Side-chain replacements in a nanobody against ribosomal protein S12

The target is 40S ribosomal protein S12 from Pentapetalae.

Target sequence: MSGEGPVVAETPAPAALGEPMDIMTALQLVLKKSLAHGGLVRGLHEGAKAIEKHAAQLCVLAEDCNQPDYLKLVKALCADHNVNLITVPSAKTLGEWAGLCKIDSEGKARKVVGASCVVVKDFGEESEGLHIVQEYVKSH

Starting nanobody, numbered sequentially along the chain: QVQLQESGGGLVQAGGSLRLSCAASGNNIENRVPGWYRQAPGKEREFVAGIIARYTLYADSVKGRFTISRDNAKNTVYLQMNSLKPEDTAVYYCAAFDDRLGKQYWGQGTQVTVSS

Folding the sequences together gives this model.
């Protein structure tokens, strides 16, 4: 019975080494590549201008913004212009990813200035991170 | 450093109108996100209106009655308040948010009193 027919209890593949990069790590890579390519816009005002000009490919917002009403405004702007949106927990981390910091000789970020909004105009080089982000925004 | 100065508050009858102004000065003021907040006695400060680029957002309680606008040449933000109600009575605060610094700048406030 069980030994000769199709084995209906397929052994689940274990969680393999090399699991897909998580979305926050993928986003960090995407933002770093866009920054290096010159395709990153930082700040609510400059981000909104890029969205209005139809230049925005992705908008990233920090949920811990001191002024959540401004997050509401940017979310509405993205919806009106059909710009994909990802939120992250921390403006400090987003600022660091967007290059709003000084890097010391040990590679550690210092003097991080937060960013509540970062807009990608140009992703730059393709990467596994970009593919993960693009799949994420399609499904969410 | 940013300085904000409100003007235009006062006493007005219900159904009336007022226009508040907020003059801004300081570095990089054009990159900041303007807004208006209000605080009634015994209540928390609440959002009234904000503007980013050409987009505006209003609190539900003021939609259709209040209009936020800006004149970039004068570095001034306005709040046109129409069809005023007694529940609009509050101190109104001009605000400017600089998200690169993570800092909100506030004006001193201007009193608006709406009598029946």

All structures and binding effects here are computed predictions, not experimental measurements.

The first variant, Y55I+F97R, is predicted to bind worse than the starting design, which remains the current lead. In that design, Y55 in CDR2 lies against target E52 and L77 and hydrogen-bonds to H81, while F97 in CDR3 rests on target L44, C65, Q67 and Y70. The variant cannot be placed reliably, but losing both aromatic rings plausibly costs nonpolar contact.

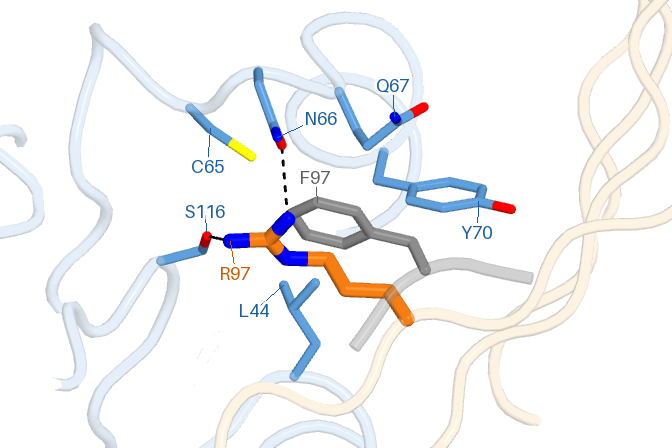
F97R near target L44, C65, Q67 and Y70, with the old side chain gray, the new one orange and target residues blue. Here and below, any dashes link polar atoms that lie close in one sampled model; the discussion ignores those that don't recur across predictions.

I51L+Y55D+F97R+Q104G also ranks lower and is dropped. It removes the same rings, alters a marginal contact with target L73, and deletes the CDR3 glutamine that hydrogen-bonds to target Q67. Its placement is again uncertain, so blame cannot be assigned.

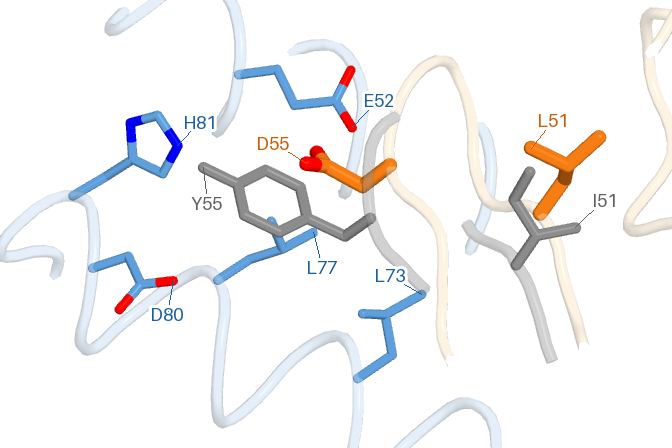
Y55D and I51L near target E52, L73, L77 and H81.

I51V+D99N is predicted to bind much worse than the current lead. Binder I51 only grazes target L73, whereas D99 in CDR3 touches target G43, L44 and S116 and hydrogen-bonds to the L44 backbone. Neutral asparagine may be a weaker acceptor there, though no dependable model of the complex supports that guess.

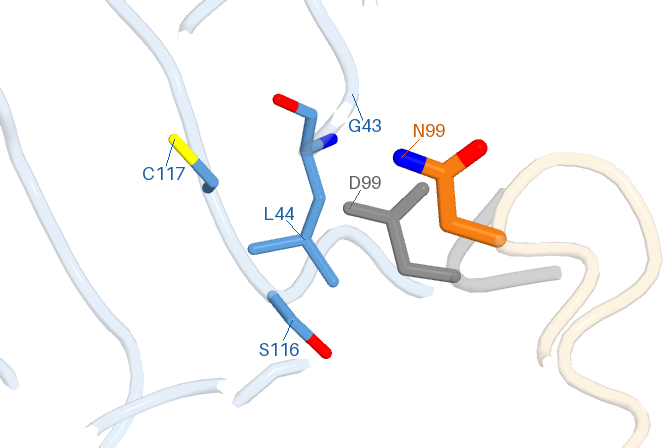
D99N, laid onto the earlier design's pose, near target G43, L44 and S116.

A53V+Q104E is predicted to improve binding and becomes the current lead. In CDR2, alanine hardly reaches target A48 and E52, while valine nestles against H45, A48 and K49, probably filling space along that helix. Binder E104 loses the glutamine's hydrogen bond to target Q67, and the binder P34 backbone gains one to target Y70. Valine looks the likelier contributor, but it is not tested alone.

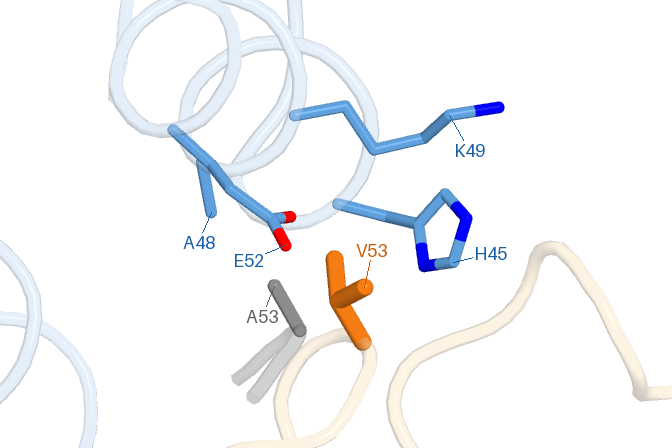
A53V beside target H45, A48, K49 and E52.

N31G+R54S+Y55F+F97Y ranks higher still, and all four replacements are carried forward. Binder S54 trades arginine's salt bridge with target E52 for side-chain and backbone hydrogen bonds to it. Binder F55 also bonds to E52 through its backbone, and its ring covers target L73, A76, L77 and D80, a largely nonpolar patch that should suit phenylalanine. Binder Y97 adds target L44 and C65 to the ring's existing contacts with Q67 and Y70, while position 31 in CDR1 stays peripheral. The gain belongs to the set.

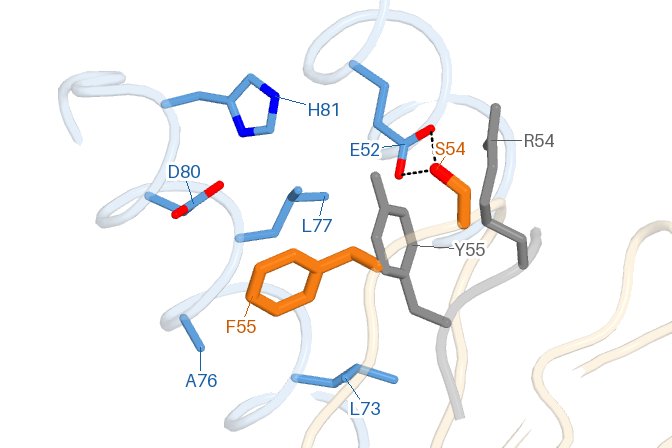
Y55F and R54S near target E52, L73, A76, L77 and D80.

E30S+P34L, both in CDR1, is predicted to be harmless but no improvement, so the current lead stands. Binder S30 makes a backbone hydrogen bond to target H45, which the glutamate only brushed, and L34 gives up proline's faint contact with target Y70. Binder E104 also loses its hydrogen bond to Y70, so gains and losses may cancel.

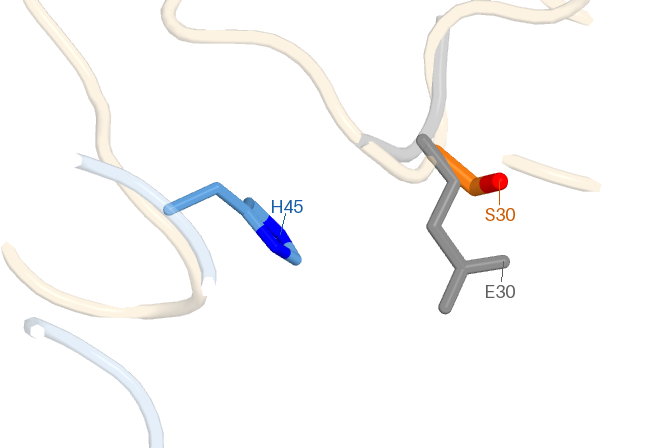
E30S beside target H45.

V33F+V53K is predicted to impair binding and is set aside. The larger CDR1 residue reaches target L44 and H45 as well as Y70, but binder Y97 and D99 stop pressing against L44, suggesting that the ring crowds them. Binder K53 keeps target A48 and E52 but loses K49, whose like charge may repel it.

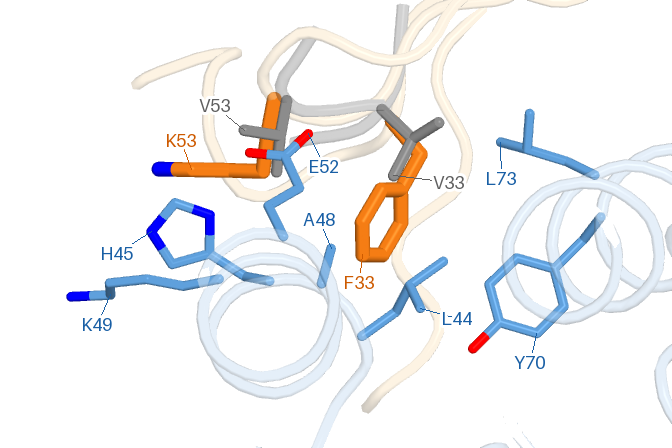
V53K and V33F near target L44, H45, A48, K49, E52 and Y70.

F55W+D99K ranks far below the current lead. Tryptophan keeps target L73 and L77 and reaches H81, but loses A76, D80 and the backbone bond to E52. Lysine cannot accept a hydrogen bond as aspartate does, and the link to the target L44 backbone disappears. Either change could account for the drop.

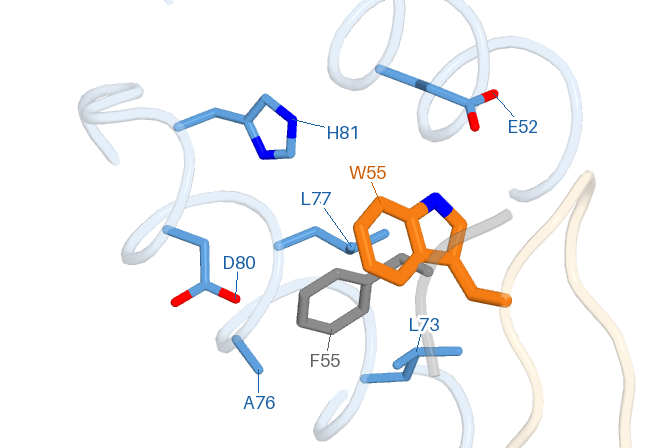
F55W near target E52, L73, A76, L77, D80 and H81.

I51S+F55W is likewise predicted to be very harmful. Binder position 51 stays at the margin of the interface, while W55 again misses target A76 and D80, and both binder 54 and 55 lose their backbone bonds to target E52. Two poor results with tryptophan suggest it is too bulky, although serine could also unsettle the base of CDR2.

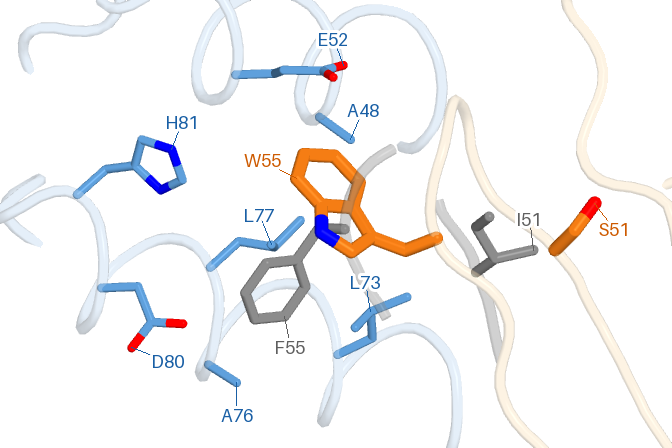
F55W and I51S near target E52, L73, A76, L77 and D80.

I52P+V53I+F55L+A96S is predicted to bind much worse, and the current lead is unchanged. Binder I52 had been lodged against target L44, A48 and L73, a good nonpolar match. Proline could distort CDR2 just as V53 and F55 are altered, whereas binder A96 had little contact to lose. With no trustworthy placement, this remains conjecture.

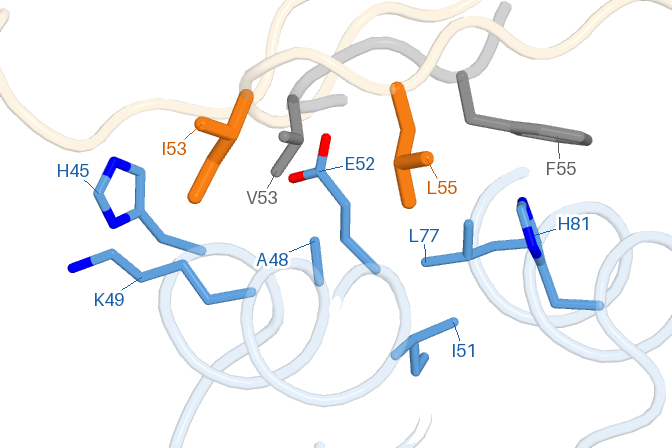
F55L and V53I near target A48, K49, E52 and L77.

G31K+G50I ranks about level with the current lead and is not kept. Binder K31 only skims target H45, as glycine did. Isoleucine at binder position 50 adds contact with target Y70 and L73, while framework Y37 loses its close fit against target D69. Extra contact brings no net predicted benefit here.

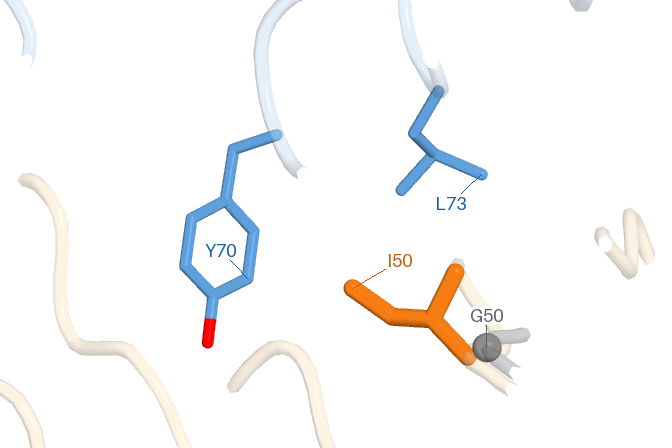
G50I beside target Y70 and L73.

V53N+F55K is predicted to bind worse and is dropped. Binder N53 hydrogen-bonds to target E52 but leaves A48. Binder K55 forms a salt bridge with target D80 but loses L73 and the backbone bond to E52. The new polar pairs, which must compete with water, apparently do not repay the lost nonpolar contact.

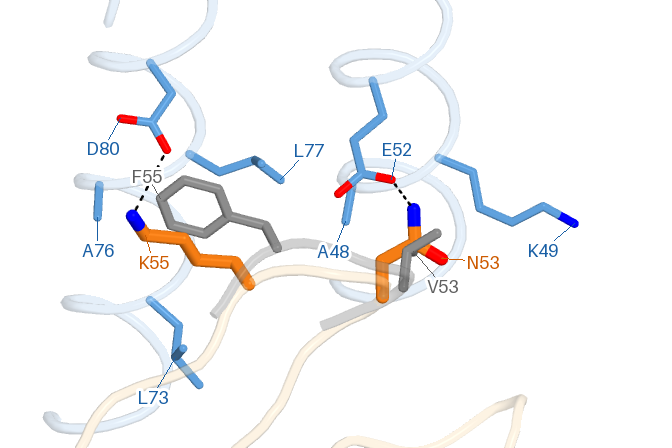
F55K and V53N near target A48, E52, L73 and D80.

V33I+D99Y ranks far lower than the current lead. Binder I33 adds target L44 to its contact with Y70, but Y99 loses aspartate's hydrogen bond to the L44 backbone. The nanobody settles in a different position, and binder Y97 comes away from L44. Added bulk around that leucine may be the cause.

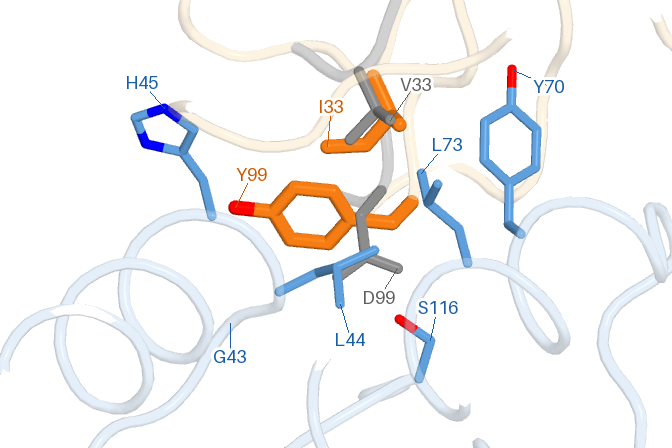
D99Y and V33I near target G43, L44 and Y70.

R32F+P34L is predicted to be helpful and becomes the current lead. The old CDR1 residues only brush target H45 and Y70, and neither new one holds a lasting contact, so the interface does not explain the gain. P34L appeared earlier in a neutral variant, which hints at a role for R32F or the pairing, perhaps through loop shape.

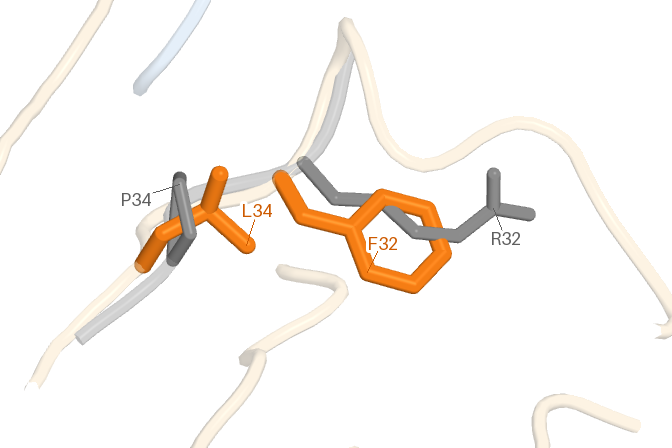
R32F and P34L, with no target residue close enough to be drawn.

S54Q+A96G+Y97F+D99S is predicted to impair binding and is not adopted. Binder Q54 keeps the backbone bond to target E52 but loses serine's side-chain bond. Binder S99 still bonds to the target L44 backbone but not to S116. Contacts at binder 96 and 97 are unchanged, so the missing hydrogen bonds are plausible causes, as is added flexibility from glycine.

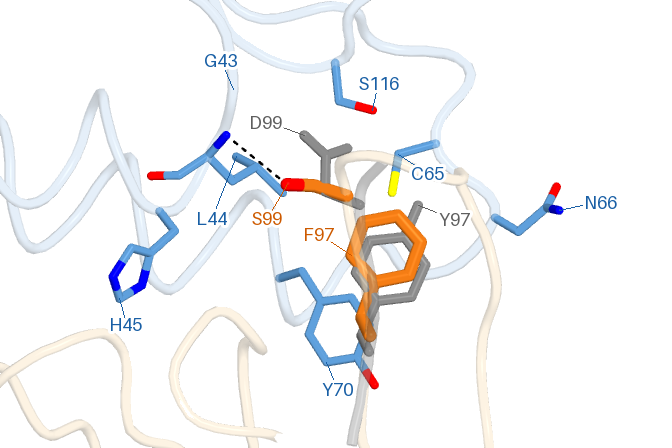
Y97F and D99S near target L44, Y70 and S116.

S54P+L57F is predicted to bind much worse than the current lead. Proline has neither a backbone NH nor a hydroxyl, and both of serine's bonds to target E52 vanish. At binder 57, phenylalanine keeps target L73 but exchanges K72 and A76 for L77. The nanobody also moves on the target, so the CDR2 fit seems broadly disturbed.

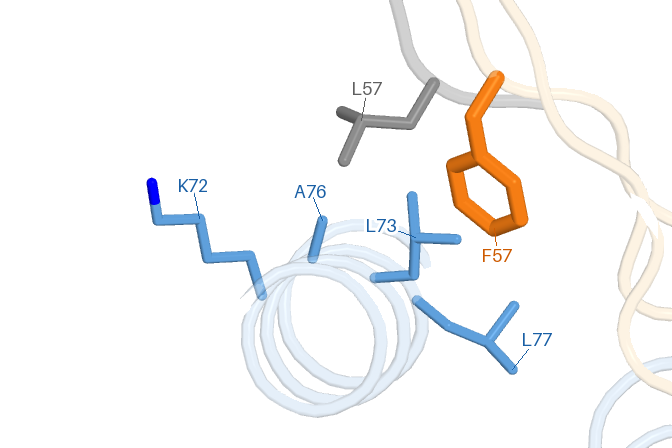
L57F near target K72, L73, A76 and L77.

F55T+Y97F ranks far lower too. Binder T55 adds a side-chain hydrogen bond to target E52, but of the patch that phenylalanine covered it retains only L77. Binder F97 touches target L44 and Y70 just as tyrosine did, so the small threonine is the likelier culprit.

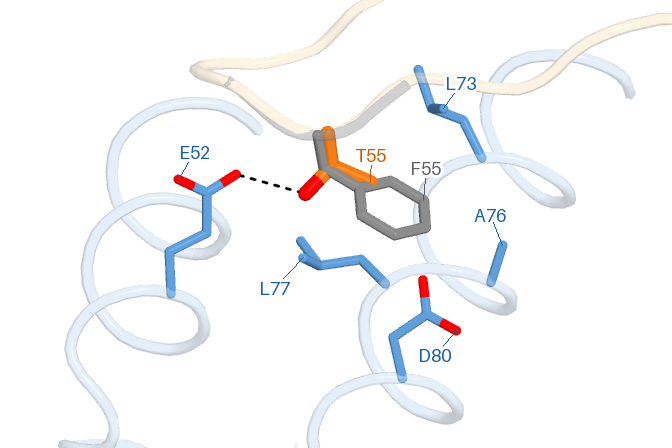
F55T near target E52, L73, A76, L77 and D80.

T56S+Y97F is predicted to leave binding about the same, and the current lead stays. Binder position 56 hardly meets target L73 with either residue, and F97 keeps target L44 and Y70 while adding Q67. The tyrosine hydroxyl thus seems dispensable, which points more firmly to F55T as the cause of the previous drop.

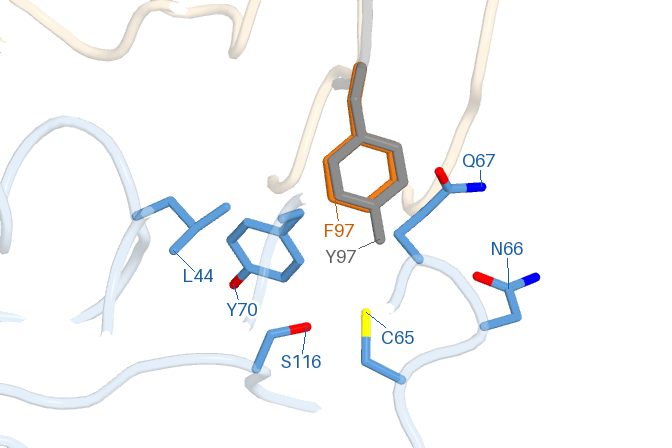
Y97F near target L44, Q67 and Y70.

The best design overall carries N31G+R32F+P34L+A53V+R54S+Y55F+F97Y+Q104E. It is predicted to bind far better than the start, with a confidently modelled interface.

Final sequence: QVQLQESGGGLVQAGGSLRLSCAASGNNIEGFVLGWYRQAPGKEREFVAGIIVSFTLYADSVKGRFTISRDNAKNTVYLQMNSLKPEDTAVYYCAAYDDRLGKEYWGQGTQVTVSS

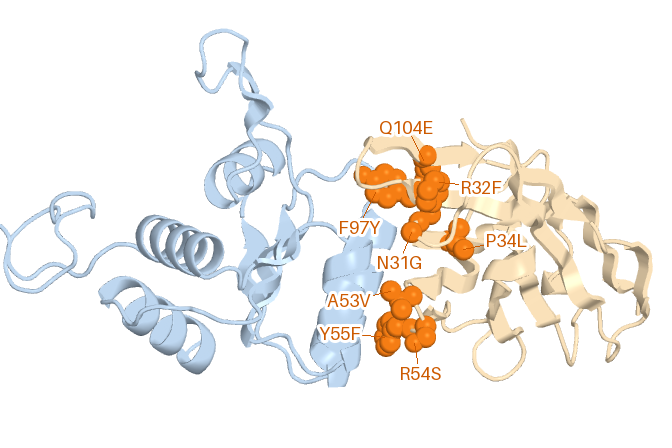
The final complex, with the target pale blue, the binder pale orange and side chains that differ from the start as orange spheres.

The predictions favor a CDR2 that covers the target's nonpolar helical surface: binder I52 against target L44, A48 and L73, a compact hydrophobic V53 against A48 and K49, and L57 along K72, L73 and A76. At binder 55 they favor phenylalanine, spanning target L73, A76, L77 and D80, with serine at binder 54 hydrogen-bonding to target E52.

Around target L44 and Y70, they favor a modest valine at binder 33, tyrosine or phenylalanine at 97, and aspartate at 99 to engage the target L44 backbone and S116. Binder Y37 bonds to target D69 with F47 alongside, and binder E104 bonds to target Q67 and Y70.

They disfavor variants with proline at binder 52 or 54, extra bulk at 33, tryptophan or a small or charged residue at 55, or any tested substitute for D99. Since replacements always come in groups, these preferences are inferences, but giving up nonpolar coverage at binder 55 for a new polar contact is never predicted to pay off here.